The target is the CRISPR-associated endoribonuclease Cas2 2 from Chloroflexus aurantiacus.

Target sequence: MQCLVIYDIPNDRARQRVADACLDYGLQRIQYSAFAGNLSRTHQRALFGEITRRVKGHTANVQLFVFDSKTWSDRRILEQQYDDA

The starting design is a 64-residue minibinder: SKEYEEYLKKMREVAEILVKEFGLKDPEKYLKEYLKQYPEAPPGVTKEEMREDFSDFLKEKLAQ

The predicted pose of the binder on its target:
């Protein structure tokens, strides 16, 4: 199953620890606060449990979405690079 | 590690049962593909959860 984890976590240390958990589970960063990859149902449960522990006591919004492969591949993408300095 | 080796043993048993139930051959092939996609053992995973995960994996492979 294709998964997407997105979060909004103001505290820098807690935010880094959540990103680390996503990386430990083999997810790839697709935006600053968004990770995606394939997880089984059991890995989804385990990852979300770990994230929950790492943000305990901090302001946080964390969401994990699950998609079948076709739904994920049908998403629309815009990616552009400009010098916006 | 001893925990990962025990996980592999149980997951191989699951693969042998489910590959046969799905009418497929070569459970070791599907097991290797599964482990490439999911290289880490979930903490505290049960054999029933392993069956559910592998069943979903096989359904996805057959839908491709």
């Amino acid at each position: 199953m294709q998964c997407l984890v997105i979060y909004d976590i103001p505290n820098d240390r807690a935010r880094q620890r959540v990103a680390d958990a996503c990386l430990d589970y083999g997810l790839q960063r697709i935006q600053y606060s968004a990770f995606a990859g394939n997880l089984s149902r059991t890995h989804q449960r385990a990852l979300f449990g770990e994230i929950t522990r790492r943000v305990k006591g901090h302001t946080a919004n964390v969401q994990l979405f699950v998609f079948d492969s076709k739904t994920w591949s049908d998403r629309r993408i815009l990616e552009q690079q400009y010098d916006d300095a | 590690s001893k925990e990962y080796e025990e996980y592999l043993k149980k997951m191989r048993e699951v693969a042998e049962i489910l590959v046969k139930e799905f009418g497929l051959k070569d459970p070791e092939k599907y097991l290797k593909e599964y482990l490439k996609q999911y290289p880490e053992a979930p903490p505290g995973v049960t054999k029933e959860e392993m069956r559910e995960d592998f069943s979903d994996f096989l359904k996805e492979k057959l839908a491709q």

The site on the target includes Asp24, Tyr25, Arg41, Thr42, His43, Arg45 and Ala46 in helices, Met1 and Asn38 in strands, and Leu39 and Ser40 in a loop. All structures and effects on binding are computed rather than measured, reflecting how a prediction judges the interface. Each variant is made from the running best, initially the starting design, which has no reliable placement on the target.

## Variant 1: Y38V

What happens when the binder's loop residue Tyr38 becomes a smaller, branched valine?

Result: The calculation finds this variant just as poor as the start. Neither design docks convincingly, so there are no dependable contacts to compare.

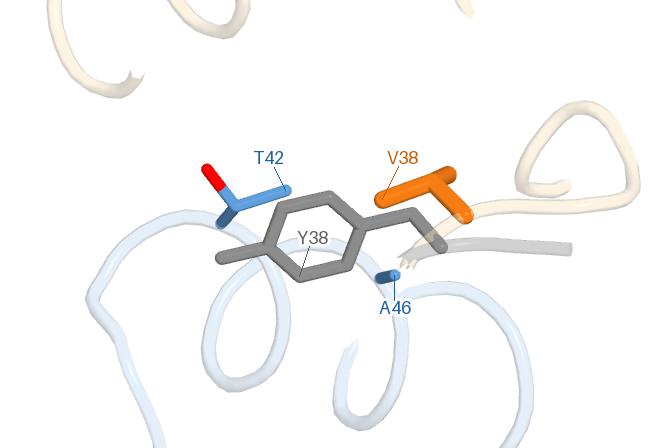
Y38V near target Thr42 and Ala46, with the old binder laid onto the new pose (old side chain gray, new one orange, target residues blue). Here and below, any dashes link polar atoms that lie close in one sampled model; the text follows the consensus of the predictions, so the two can differ.

## Variant 2: E49Y

How does the binder fare with tyrosine in place of Glu49 in helix 3?

Result: No gain is predicted. Trading a negative charge for an aromatic ring leaves the binder's position uncertain.

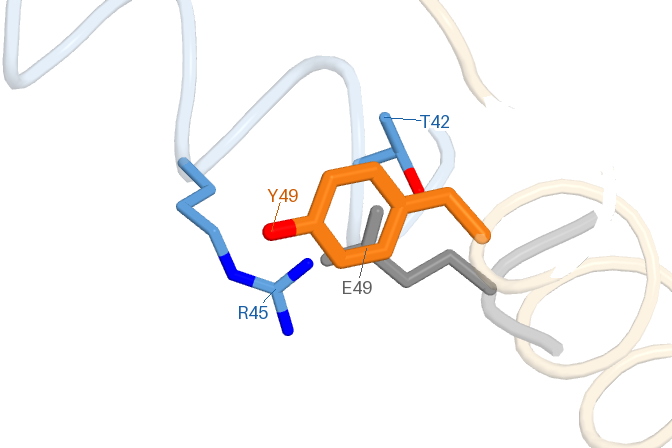
E49Y beside target Thr42 and Arg45.

## Variant 3: Q37T

What follows when Gln37, in binder helix 2, becomes threonine?

Result: The design fares as poorly as before. The shorter, branched side chain brings no reliable pose.

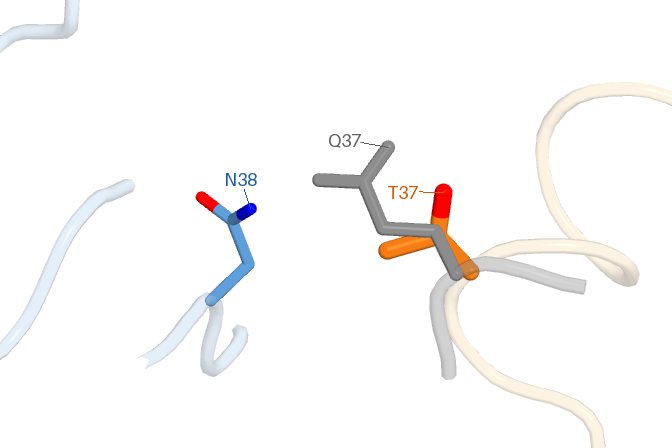
Q37T with target Asn38.

## Variant 4: Y34F

What is the effect of replacing Tyr34, in binder helix 2, with phenylalanine?

Result: The mutation is predicted to be neutral. With or without the ring's hydroxyl, the binder cannot be placed with confidence.

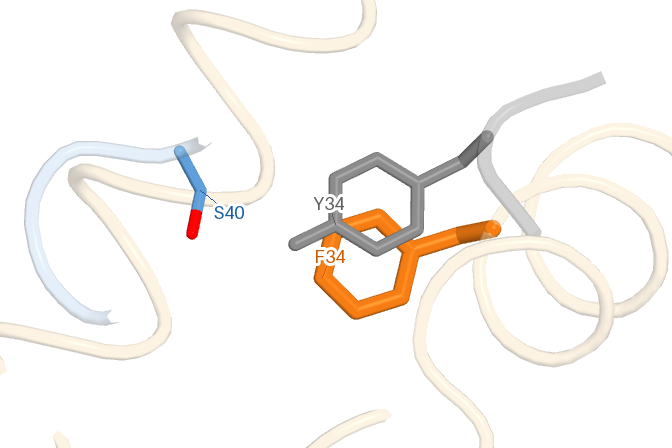
Y34F near target Ser40.

## Variant 5: Q37N

How does asparagine compare with Gln37 in binder helix 2?

Result: The two versions come out equally poor. Shortening the amide side chain by one carbon leaves the docking unresolved.

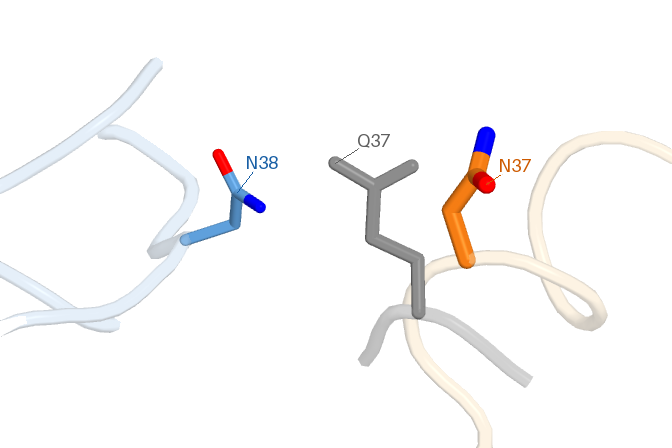
Q37N beside target Asn38.

## Variant 6: A41E

What if Ala41, in the binder's loop, becomes a negatively charged glutamate?

Result: The prediction hardly moves. Neither version yields a trustworthy interface in which to judge the added charge.

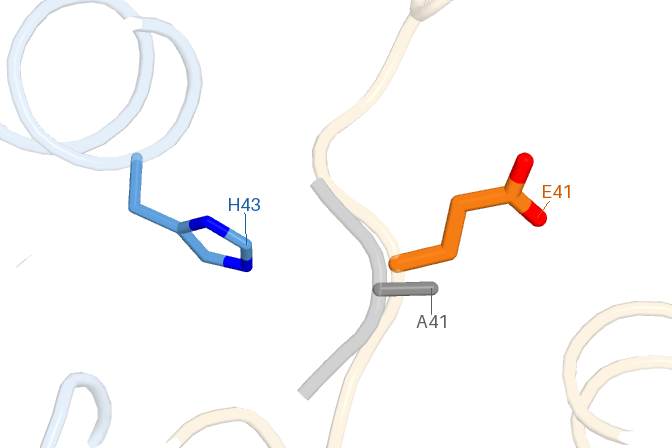
A41E with target His43.

## Variant 7: P42Y

How does the design respond when the binder's loop residue Pro42 becomes tyrosine?

Result: It remains as poor as the start. Exchanging the rigid proline for a large aromatic residue produces no credible placement.

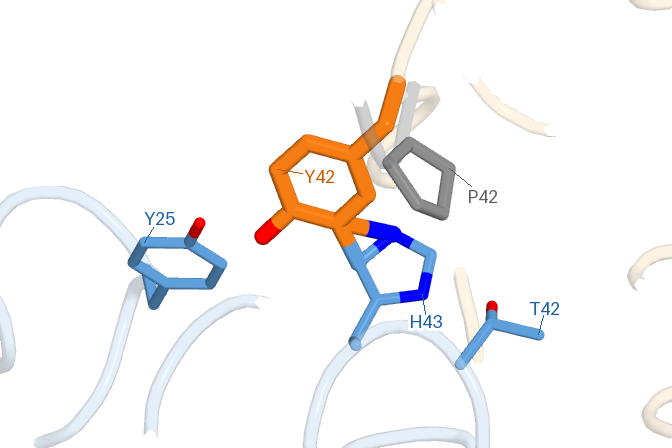
P42Y near target Tyr25, Thr42 and His43.

## Variant 8: Q37V

What does a nonpolar valine do in place of Gln37 in binder helix 2?

Result: The mutation is roughly neutral in the calculation. Like threonine and asparagine here, valine leaves the pose uncertain.

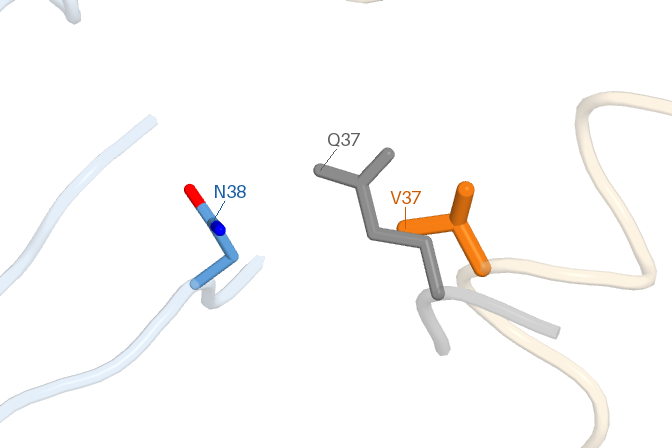
Q37V beside target Asn38.

## Variant 9: E40Q

What happens when Glu40, in the binder's loop, becomes glutamine?

Result: Little change is predicted. Removing the charge while keeping a polar side chain of similar size does not settle the binder on the target. The starting design is still the running best.

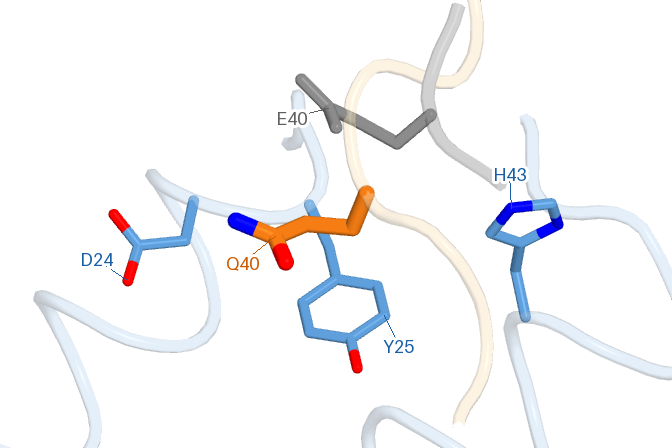
E40Q with target Asp24, Tyr25 and His43.

## Variant 10: E40I

What happens when the same loop residue, binder Glu40, becomes isoleucine?

Result: The mutation is predicted to be advantageous, and the variant becomes the running best. Where there was no dependable pose, binder Ile40 now rests against target Asp24 and Tyr25, and its backbone forms a hydrogen bond with target His43.

A hydrocarbon side chain suits a tyrosine ring, whereas glutamate could be repelled by the aspartate. Since glutamine removes the charge without helping, nonpolar packing is the likelier source of the gain.

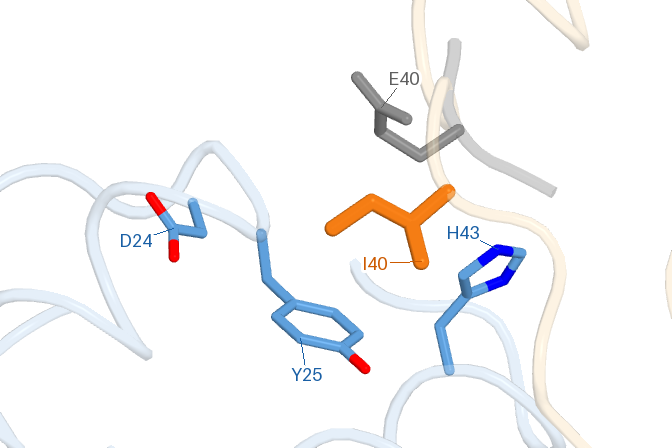
E40I with target Asp24, Tyr25 and His43.

## Variant 11: D56N

With E40I carried forward, how does asparagine compare with Asp56 in binder helix 3?

Result: The calculation disfavors it, so Asp56 stays. In the running best, this aspartate forms a salt bridge with target Arg41. Asparagine has nearly the same shape but no charge, and the variant loses its reliable placement, suggesting that the charge helps position the binder.

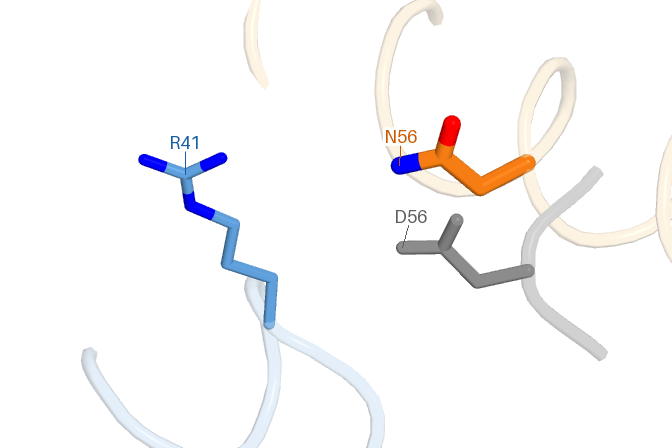
D56N beside target Arg41.

## Variant 12: Q37K

What is the effect of a positively charged lysine in place of Gln37 in binder helix 2?

Result: The mutation is predicted to be tolerated, with no clear gain, and is not kept. Gln37 only grazes target Asn38, and Lys37 makes no lasting contact.

Elsewhere, binder Glu52 takes over from Asp56 as the salt-bridge partner of target Arg41. Binder Asp53 loses its packing against target Ser40, and binder Glu60 loses its hydrogen bond to the backbone of target Met1. The new pairing may offset these losses.

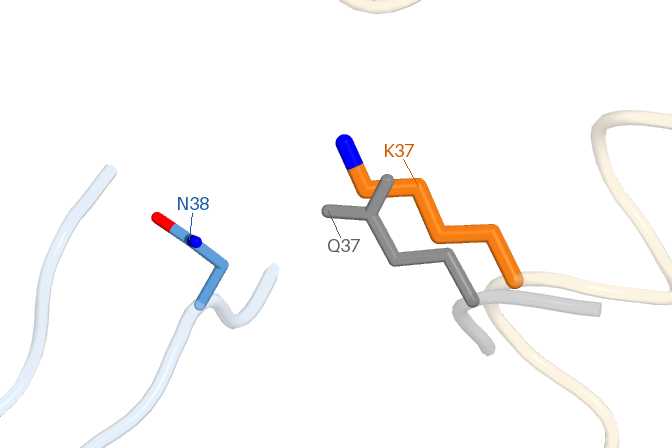
Q37K with target Asn38.

## Variant 13: I40N

How does the binder fare when Ile40 in its loop becomes asparagine?

Result: This mutation is predicted to be damaging, and Ile40 is retained. The pose in which isoleucine meets target Asp24, Tyr25 and His43 gives way to an uncertain one. Asparagine is polar, like glutamate and glutamine, which supports the inference that this patch calls for a nonpolar partner.

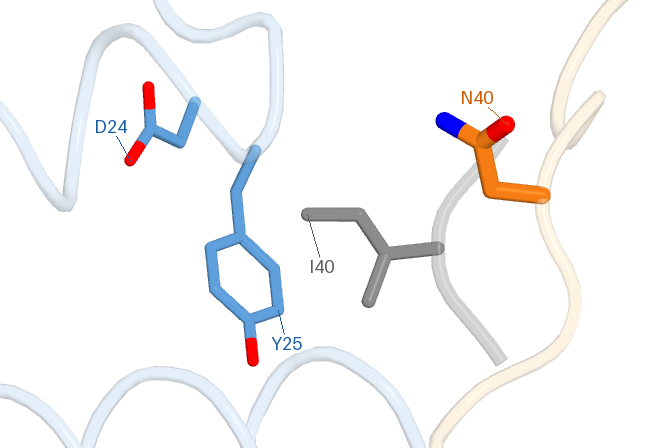
I40N near target Asp24 and Tyr25.

## Variant 14: I17E

What follows when Ile17, in binder helix 1, becomes glutamate?

Result: The variant is slightly favored by the calculation and becomes the running best, carrying E40I and I17E. Neither the hydrophobic residue nor its charged replacement touches the target consistently, so the contacts do not explain the small gain.

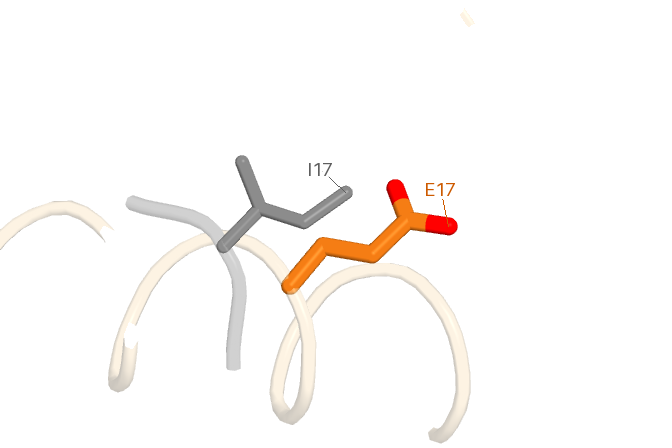
I17E, with no target residue close enough to be drawn.

## Variant 15: R51K

How does lysine compare with Arg51 in binder helix 3?

Result: The swap is predicted to be tolerated, and the running best is unchanged. Both side chains are positive, and neither steadily engages the target. Binder Tyr38 picks up packing against target Asn38, without a clear benefit.

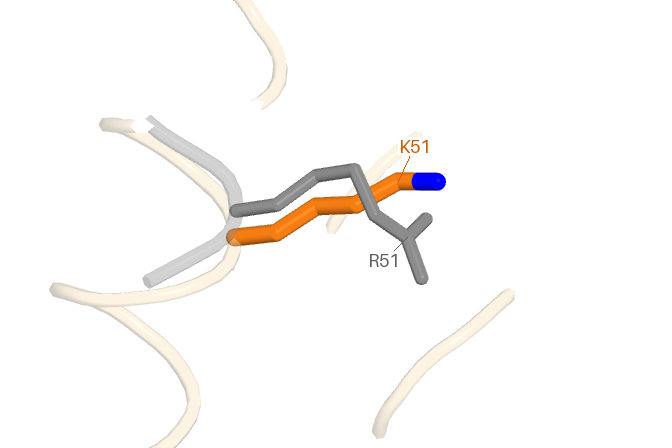
R51K, with no target residue near enough to show.

## Variant 16: Q37K

What does lysine do in place of Gln37 in helix 2 when the binder also carries I17E?

Result: Here the mutation is predicted to be advantageous, and Q37K joins the running best. Lys37, like the glutamine before it, only brushes target Asn38, while the salt bridge between binder Asp56 and target Arg41 drops out. These contacts do not account for the improvement.

The same mutation makes little difference in variant 12, which lacks I17E. Its effect may therefore depend on the rest of the sequence, or partly reflect variation between predictions.

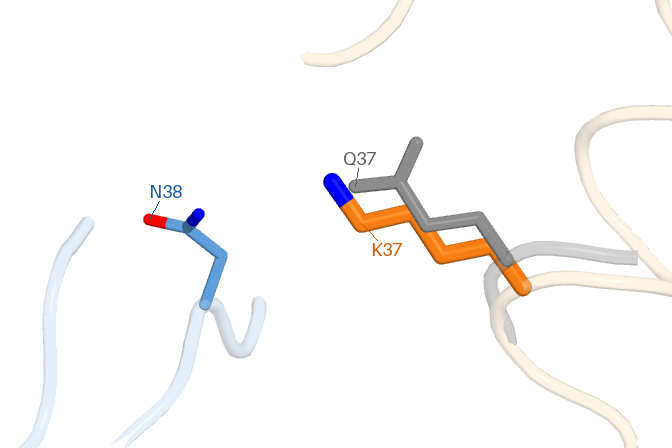
Q37K beside target Asn38.

## Variant 17: P42H

What if the binder's loop residue Pro42 becomes histidine?

Result: The calculation strongly disfavors the mutation, and it is dropped. Pro42 nestles against target Thr42 and His43, whereas the histidine variant has no dependable pose. Proline offers a compact nonpolar ring and restricts the backbone, so a larger, polar residue may spoil both the fit and the shape of the loop that presents Ile40. Tyrosine at this position, in variant 7, is less informative because that binder has no settled pose to lose.

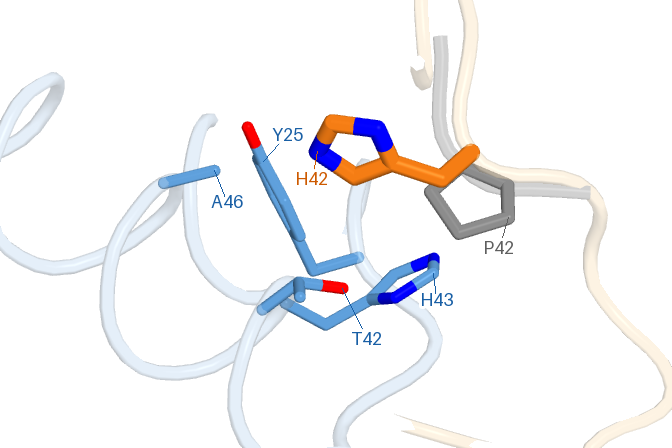
P42H near target Tyr25, Thr42, His43 and Ala46, with the old binder laid onto the new pose.

## Variant 18: A41V

How does the design respond when Ala41, in the binder's loop, becomes valine?

Result: A slight advantage is predicted, and A41V is carried into the running best. Neither residue holds a steady contact with the target. The branched valine might stiffen the loop between binder Ile40 and Pro42, though the contacts offer no direct explanation.

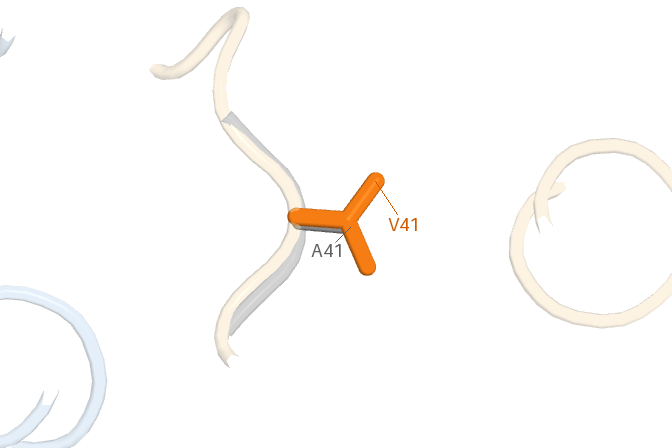
A41V, with no target residue close enough to be drawn.

## Variant 19: I40V

What is the effect of replacing Ile40, in the binder's loop, with valine?

Result: The mutation is predicted to be severely damaging, so isoleucine stays. Val40 keeps the packing against target Tyr25 and the backbone hydrogen bond to target His43, but no longer packs against target Asp24. Binder Glu49 also loses its packing with target Thr42, and a new salt bridge from binder Glu52 to target Arg41 does not make up the difference.

Valine is nonpolar and branched like isoleucine, but one carbon smaller. The position therefore seems to need reach as well as hydrophobicity.

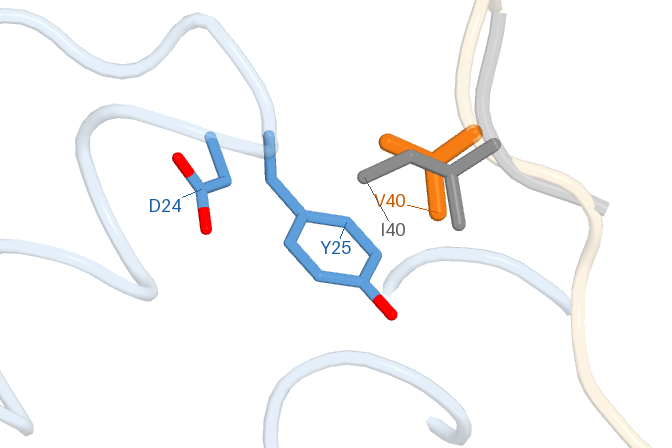
I40V near target Asp24 and Tyr25.

## The overall best design

Variant 18 is the overall best, combining I17E, Q37K, E40I and A41V. The calculation favors it by a wide margin over the start, and its predicted interface is moderately confident.

Final sequence: SKEYEEYLKKMREVAEELVKEFGLKDPEKYLKEYLKKYPIVPPGVTKEEMREDFSDFLKEKLAQ

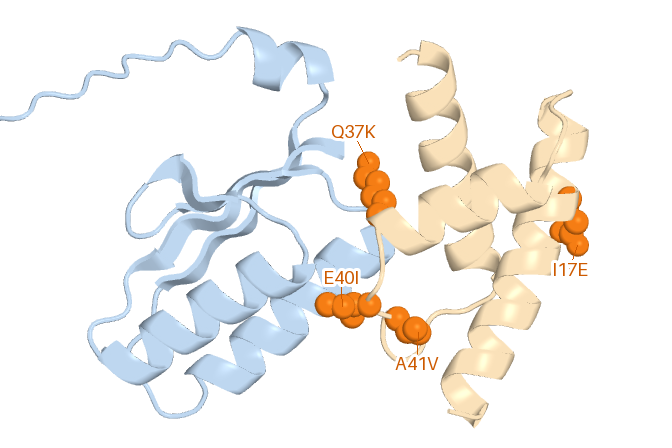
The whole final complex, with the target pale blue, the binder pale orange and the side chains that differ from the start as orange spheres.

## What this target wants from a binder

The predictions favor a loop that packs closely against the target, supported by an acidic helix. The clearest preference is for isoleucine at binder position 40, where it spans target Asp24 and Tyr25 while its backbone hydrogen-bonds to His43. Proline is favored at binder position 42, against target Thr42 and His43. In the final model, binder Tyr38 lies against target Leu39, Ser40 and His43 and hydrogen-bonds to the Ser40 backbone, and binder Val45 adds packing against target Thr42.

Binder helix 3 presents carboxylates to the target's arginines and polar groups. Its Glu49 pairs with target Arg45 and rests against Thr42. Binder Asp53 packs against and hydrogen-bonds to target Ser40 and Thr42, and also bonds to the Arg41 backbone. Binder Asp56 again forms its salt bridge with target Arg41 in the final model, and binder Glu60 hydrogen-bonds to the backbone of target Met1. Of these acids, only Asp56 is mutated in a design with a reliable pose, so the case for the others, as for Tyr38 and Val45, rests on modelled contacts alone.

The predictions also favor binder Lys37 once Glu17 is present, and slightly favor Glu17 and Val41, although none makes a substantial target contact. They argue against a polar or smaller side chain at binder position 40, histidine in place of Pro42, and neutralizing Asp56.